User: The target is a bacterial Maf-like protein, possibly just one domain of it.

Target sequence: MKIIICGSISAANEIIKVKETLEKTGHEVEIPEGVKRPELRPTDSTSSSEKADTKIKHDLIRGYYEKIKTYDIVLIVNPEKKGIKGYIGGNTLIEMAFAHVLNKKLYCLYPLSELSYAAEILAVQPIILNGNLNKLK

Starting design, an 83-residue minibinder: SREQDIRNARAFARIAHSVTAAILRDARDTEEGQRLLRELEAVPLDGDTTEALFEALRRLADIHRRAADAVHRKREERRRAAQ

Structure prediction before any mutation:
């Protein structure tokens, strides 16, 4: 099956590991451009670098919409960030909306229960894997 | 098709707007939350081109990230105050 992984750049290492695990079971897997291209990731940098990062994220949203159209499954890799398990950032929310509206199978790797806004995200009806990639079919 | 892309993008924008508004209700008592609510309400959701709608989506993603960060900071401050 064709799987596209979405998630924060801060989760890049786990996204790569998840990609490798899913490929071993015969899936075709795509990952975010910011994970593929580490030079696009934010650093402890000046405001010029922050502006470039913002512009890159804006350009990538359209690209992910076009890619998601051609995939069977959208998998959100949402590990802990800033002490919150299951953290969902702004770009990831938009990508979940893409999956929902396009009627793609939408999975979150980890539960959303620590998010104060979990109920609003659950309205797009993701399937929660609880860390178990074997539930992806 | 272009018409389907426009319909899809409008639906995305409405979902993102609704979720972001719900997030910001948890931060309404902060100056940052009030500022983000005003930014959110300024985003047009009824554009007629894919270009306009994807620009709205870019703005919504940025506002959402900042809203989630603001709520996270408030949650952490309340956690520390309760220890």
């Amino acid at each position: 099956m064709k799987i596209i992984i979405c998630g924060s750049i801060s989760a890049a290492n786990e996204i790569i590991k998840v990609k490798e695990t899913l490929e071993k079971t015969g899936h075709e897997v795509e990952i975010p451009e910011g994970v593929k291209r580490p030079e696009l990731r934010p650093t402890d940098s000046t405001s010029s670098s922050e502006k470039a990062d913002t512009k890159i994220k804006h350009d990538l949203i359209r690209g992910y919409y076009e890619k998601i159209k051609t995939y069977d499954i959208v998998l959100i890799v949402n590990p802990e960030k800033k002490g919150i398990k299951g953290y969902i950032g702004g770009n990831t929310l938009i990508e979940m909306a893409f999956a929902h509206v396009l009627n793609k199978k939408l999975y979150c790797l980890y539960p959303l229960s620590e998010l104060s806004y979990a109920a609003e995200i659950l309205a797009v009806q993701p399937i929660i894997l609880n860390g178990n990639l074997n539930k992806l079919k | 098709s272009r018409e389907q892309d426009i319909r899809n993008a409008r639906a995305f924008a409405r979902i993102a707007h609704s979720v972001t508004a719900a997030i910001l209700r948890d931060a309404r008592d902060t100056e940052e939350g009030q500022r983000l609510l005003r930014e959110l309400e300024a985003v047009p959701l009824d554009g007629d081109t894919t270009e306009a709608l994807f620009e709205a989506l870019r703005r919504l993603a940025d506002i959402h990230r900042r809203a989630a960060d603001a709520v996270h900071r408030k949650r952490e401050e309340r956690r520390r105050a309760a220890q």

What is the site like?

Advisor: It is mostly helical. Target Tyr65, Leu93, Ile94, Ala97, Phe98 and Val101 offer a largely nonpolar surface, with loops contributing Lys82, Gly89 and Ser116. The binder meets it with helices 1 and 3. All structures and outcomes here are computed predictions, not experimental measurements.

User: What's the likely effect of p.His64Met in the binder?

Advisor: Likely a loss in binding, so the start remains the incumbent, the best design so far. His64, on helix 3, rests against target Gly89, Gly90 and Leu93. With methionine, no reliable pose emerges, which may mean this glycine-rich spot prefers a polar partner.

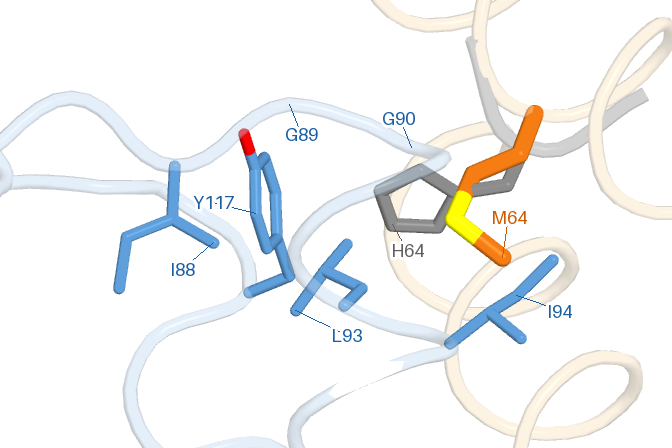
Binder p.His64Met near target Gly89, Gly90 and Leu93, with the old side chain gray, the new one orange and target residues blue. These views use one predicted model apiece and draw its polar contacts as dashes; only those that persist from model to model count as bonds in the text.

User: Classify p.Ala16Tyr with p.Arg65Gln as affinity-enhancing, affinity-reducing or neutral.

Advisor: Predicted to be affinity-reducing. Binder Ala16, on helix 1, grazes target Leu93 and Ile94, while binder Arg65, on helix 3, has no stable contact. The variant cannot be placed confidently. Tyrosine may crowd the interface, but either edit could be responsible.

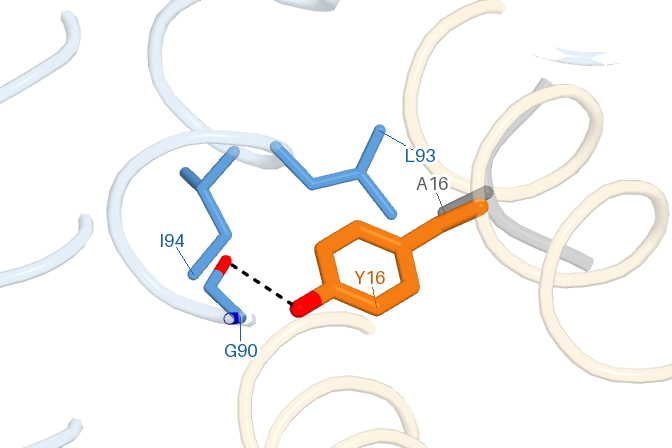
Binder p.Ala16Tyr beside target Gly90, Leu93 and Ile94.

User: Does p.Ala61Met weaken the interaction?

Advisor: No, the predicted interaction is essentially unaffected, and the incumbent stays. On helix 3, Ala61 brushes target Gly90, Asn91 and Ile94; methionine reaches target Ile61. Binder His64 loses some packing and binder His72 its hydrogen bond, so gains and losses may cancel.

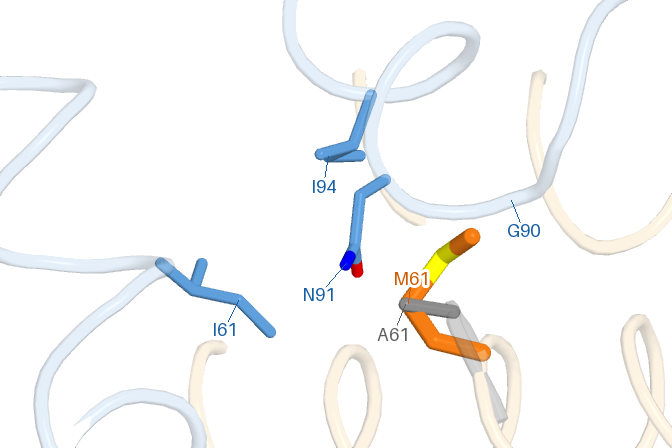
Binder p.Ala61Met among target Ile61, Gly90, Asn91 and Ile94.

User: Is p.Phe54Ser expected to be affinity-enhancing or affinity-reducing?

Advisor: Expected to be reducing. Phe54, on helix 3, sits against target Arg62, Tyr65 and Phe98, and the serine variant has no dependable pose. A small polar group probably cannot replace a ring nestled among aromatic neighbors.

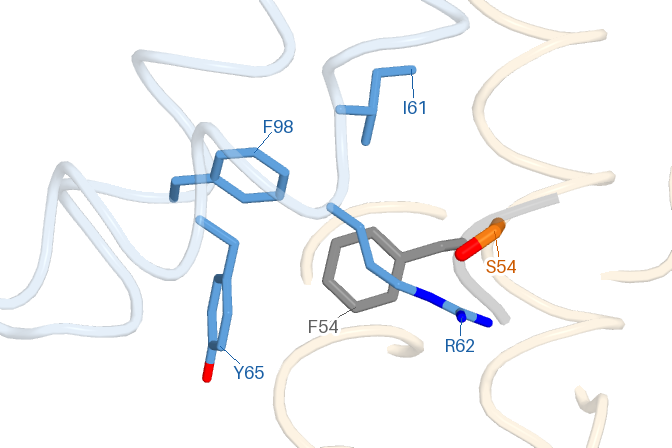
Binder p.Phe54Ser with target Ile61, Arg62, Tyr65 and Phe98.

User: Up, down or flat: how does p.His72Thr affect binding?

Advisor: Flat, as modelled, so the edit is not kept. His72, on helix 3, lies against target Lys82 and hydrogen-bonds to its backbone. Threonine only skims target Ile84, while binder Phe12 gains contact with target Leu102. That hydrogen bond seems dispensable here.

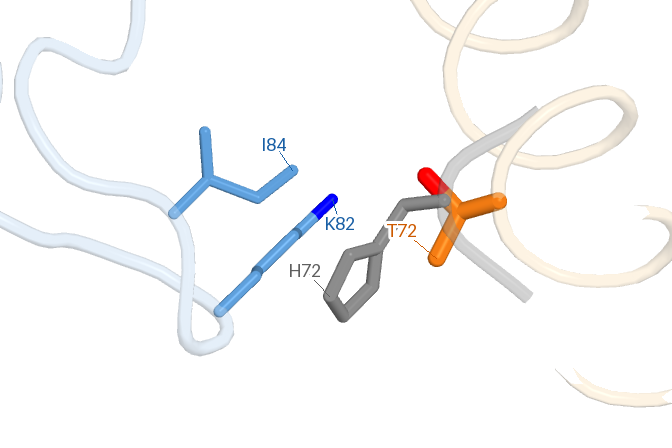
Binder p.His72Thr near target Lys82 and Ile84.

User: What's the likely effect of p.Ile23Leu with p.His64Asn?

Advisor: Likely a large gain in binding, making this the incumbent. Leu23, on helix 1, contacts target Tyr117 as isoleucine does. Binder Asn64 keeps touching target Leu93 and trades histidine's glycine packing for a hydrogen bond to the target Gly90 backbone, a natural partner for an amide.

Elsewhere, binder Ser18 hydrogen-bonds to target Glu120, binder Arg58 meets target Thr54, and the binder Arg65 backbone bonds to target Lys82. The added bonds may explain the gain, but neither edit is isolated.

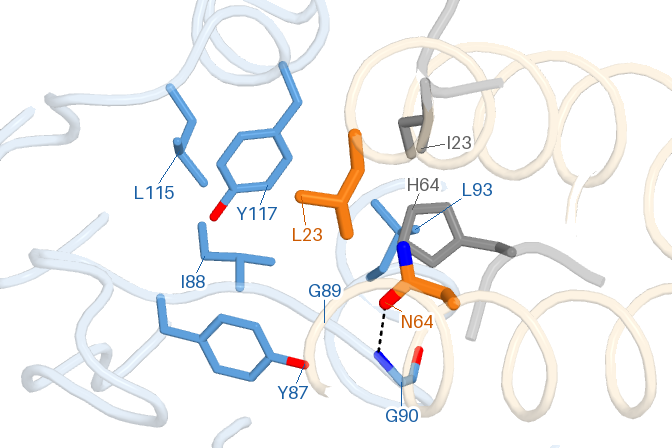
Binder p.Ile23Leu and p.His64Asn with target Gly89, Gly90, Leu93 and Tyr117.

User: How would you classify p.Asp5Val with p.Thr50Trp?

Advisor: Affinity-reducing, by prediction. Asp5, on helix 1, hydrogen-bonds to target Tyr65 and forms a salt bridge with target Lys69, despite the nearby negative charge of target Glu66. Valine can do neither. On helix 3, Thr50 grazes target Arg62, whereas tryptophan leans on target Tyr65. That apparently fails to compensate, and binder Asn8 and Ser18 also lose hydrogen bonds.

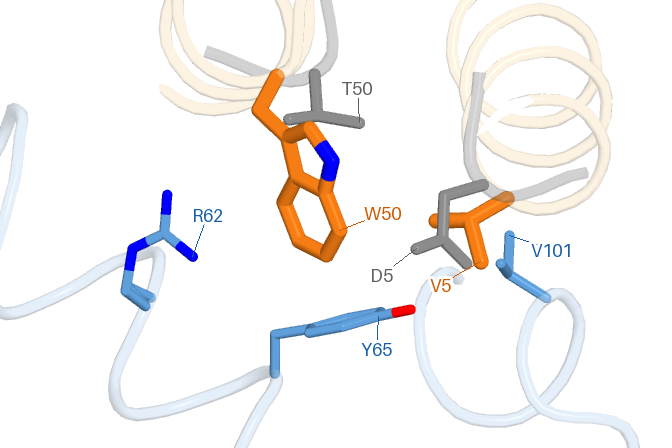
Binder p.Asp5Val and p.Thr50Trp near target Arg62, Tyr65 and Val101, with the old binder laid onto the new pose.

User: Does p.Arg65Asn weaken the interaction?

Advisor: No, the predicted interaction tightens, and this becomes the incumbent. Binder Arg65 touches target Gly90 and hydrogen-bonds to target Asn91, but puts a positive charge near target Lys57. Asparagine keeps the backbone bond to target Lys82 and bonds to the target Gly90 backbone, which binder Asn64 stops doing. Binder Glu55 also gains a hydrogen bond to target His58. Relief of charge repulsion plausibly contributes.

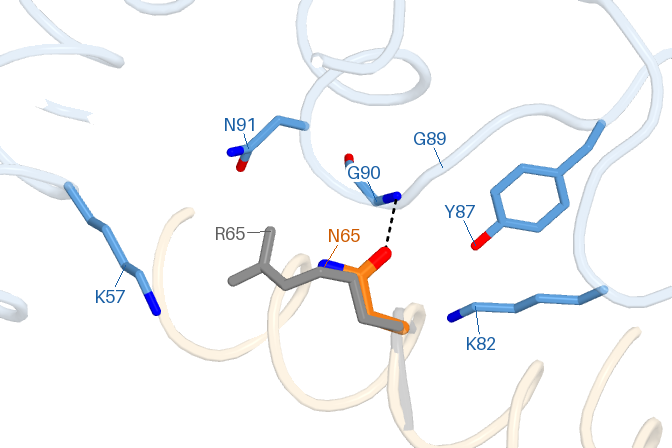
Binder p.Arg65Asn among target Lys57, Lys82, Gly90 and Asn91.

User: Is p.Asn8Met expected to enhance or reduce affinity?

Advisor: Expected to reduce it sharply. Asn8, on helix 1, hydrogen-bonds to target Tyr65 and touches target Val101. Methionine lies against target His100 and Val101 but forfeits the bond, and binder Asp5 loses its salt bridge. Extra packing seems a poor substitute for these polar contacts.

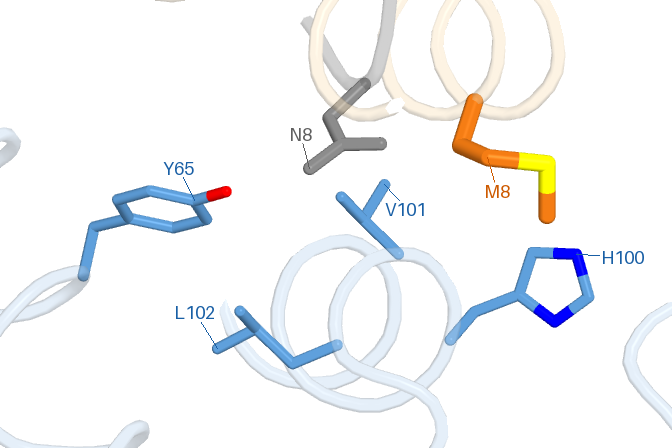
Binder p.Asn8Met beside target Tyr65, His100 and Val101.

User: Up, down or flat for p.Ala9Leu?

Advisor: Down, in the prediction. Neither side chain at this helix 1 position touches the target consistently, so direct contacts don't explain it. The effect may be indirect: helix 3 packing shifts, and binder Thr50 and Glu55 lose hydrogen bonds to target Arg62 and His58.

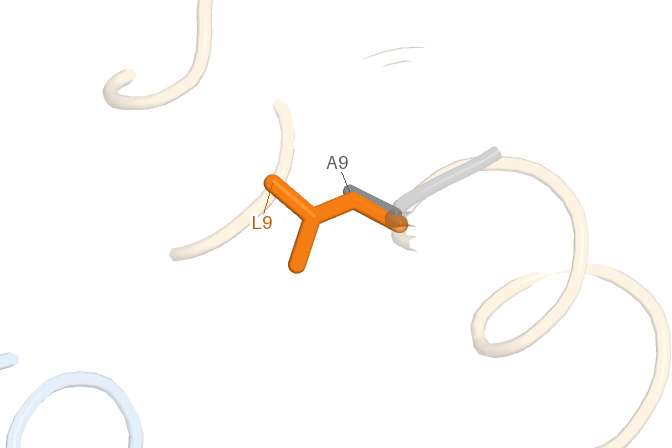
Binder p.Ala9Leu, with no target residue close enough to draw.

User: What's the likely effect of p.Phe12Tyr with p.Glu51His?

Advisor: Likely a large loss in binding. Either ring at position 12, on helix 1, contacts target Tyr65, Ala97, Phe98 and Val101, and either residue at 51, on helix 3, only brushes target His58. The contacts leave the loss unexplained. A hydroxyl in nonpolar surroundings could be costly, as could removing the negative charge.

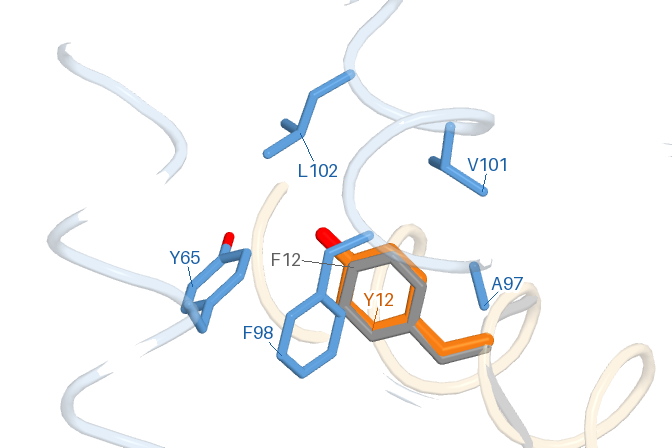
Binder p.Phe12Tyr with target Tyr65, Ala97, Phe98 and Val101.

User: Classify the variant carrying p.Ala16Lys and p.His72Met.

Advisor: Predicted to be strongly affinity-reducing, with no trustworthy pose. Lysine would put a charge where binder Ala16 grazes the nonpolar target Leu93 and Ile94. Methionine's side chain cannot reproduce binder His72's bond to the target Lys82 backbone. Since threonine is tolerated at 72 in an earlier trial, lysine is the likelier cause, though it is not tested alone.

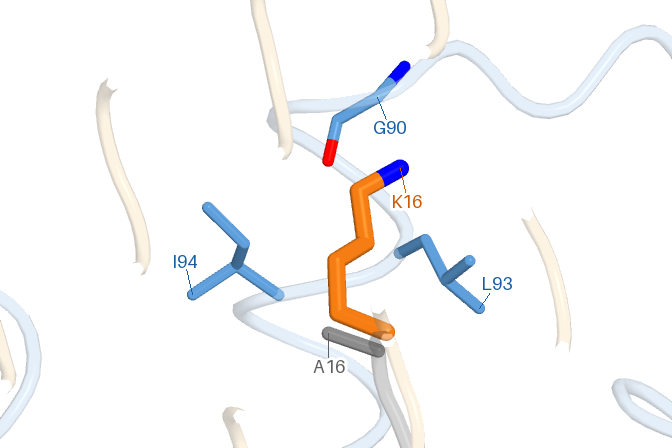
Binder p.Ala16Lys beside target Gly90, Leu93 and Ile94.

User: Does p.Asp26Phe with p.His72Glu weaken the interaction?

Advisor: Yes, it greatly weakens the predicted interaction. On helix 1, Asp26 skims target Leu115 and Ser116, while phenylalanine presses against both and target Tyr117. Binder Glu72 still touches target Lys82 but lacks histidine's backbone bond and forms no salt bridge. Binder Ile15, Glu55 and Leu57 lose contacts too, suggesting a wider disturbance that cannot be assigned to one edit.

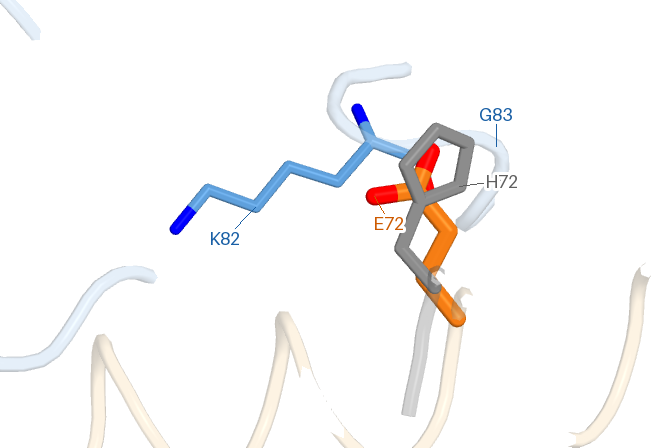
Binder p.His72Glu near target Lys82 and Gly83.

User: Is p.Asn8Leu with p.Val19Ile expected to be enhancing or reducing?

Advisor: Expected to be strongly reducing. Binder Leu8 retains contact with target Val101 but cannot hydrogen-bond to target Tyr65. On helix 1, Val19 fits against target Leu93, Tyr117, Glu120 and Ile121; isoleucine keeps all but Tyr117. The result echoes p.Asn8Met, although either edit may contribute.

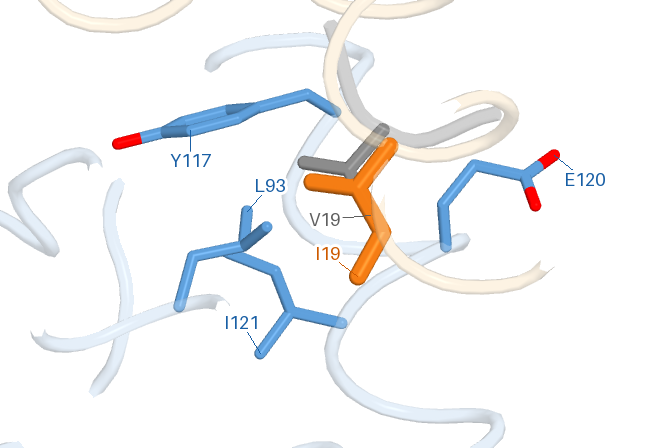
Binder p.Val19Ile among target Leu93, Tyr117, Glu120 and Ile121.

User: Up, down or flat for p.Phe12Ala with p.Asn64His?

Advisor: Up, as computed, giving a new incumbent. Binder Ala12 still touches target Ala97 and Phe98 but gives up target Tyr65 and Val101. In the previous incumbent, binder Asn64 merely rests on target Gly90. The restored histidine hydrogen-bonds to the target Ile88 backbone and contacts target Gly89, Gly90, Leu93 and Tyr117.

Binder Ile15 and Ala16 also gain packing against target His100 and Leu93, respectively. Alanine may let helix 1 settle differently while histidine fills more space, but the trial cannot separate their effects.

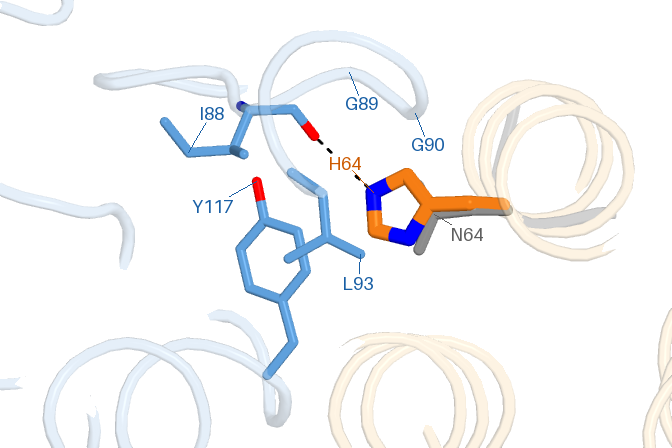
Binder p.Asn64His with target Ile88, Gly89, Gly90, Leu93 and Tyr117.

User: What's the likely effect of p.Ala16Met with p.Glu55Leu?

Advisor: Likely no real change, so the incumbent stays. Binder Met16 adds target Ile94 to alanine's contact with target Leu93, while Leu55, on helix 3, loses glutamate's hydrogen bond to target His58. These may offset each other. Position 16 apparently accommodates a flexible nonpolar chain in this background.

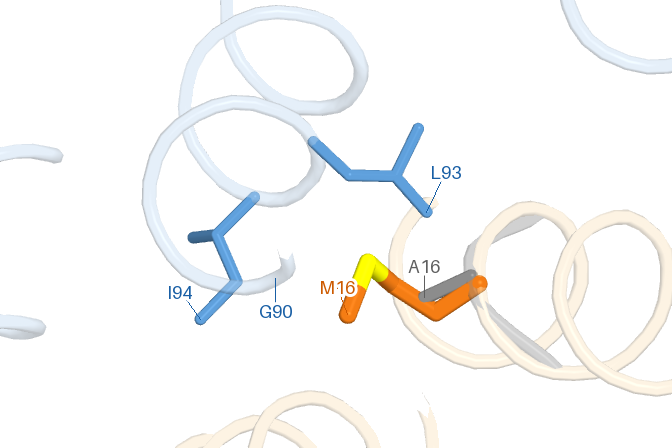
Binder p.Ala16Met beside target Gly90, Leu93 and Ile94.

User: Which design ranks best overall?

Advisor: The one carrying p.Phe12Ala, p.Ile23Leu and p.Arg65Asn, with position 64 back at histidine. It ranks far above the start in predicted binding, and its interface is modelled confidently.

Final sequence: SREQDIRNARAAARIAHSVTAALLRDARDTEEGQRLLRELEAVPLDGDTTEALFEALRRLADIHNRAADAVHRKREERRRAAQ

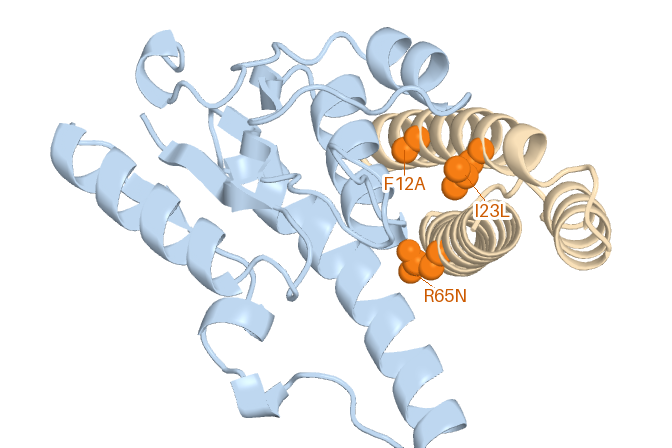
The whole final complex, with the target pale blue, the binder pale orange and side chains that differ from the start as orange spheres.

User: What does this target want from a binder?

Advisor: The predictions favor a nonpolar center flanked by specific polar contacts. On binder helix 1, they favor Asp5 and Asn8 for hydrogen bonds to target Tyr65, with the aspartate also pairing with target Lys69. Nonpolar binder Ala12, Ile15, Ala16, Val19 and Leu23 then cover the surface from target Phe98 to Tyr117.

On helix 3, they favor aromatic Phe54 against target Tyr65 and Phe98, supported by binder Leu57. Polar binder His64 and Asn65 suit the backbone around target Ile88 and Gly90.

They disfavor nonpolar replacements for binder Asn8, leucine at 9, serine at 54, methionine at 64, and arginine at 65 near target Lys57. Paired edits also cast doubt on binder valine at 5, tyrosine at 12, tyrosine or lysine at 16, and phenylalanine at 26 with glutamate at 72. A bulkier side chain that adds packing at the expense of hydrogen bonds tends to leave predicted binding unchanged or weaker.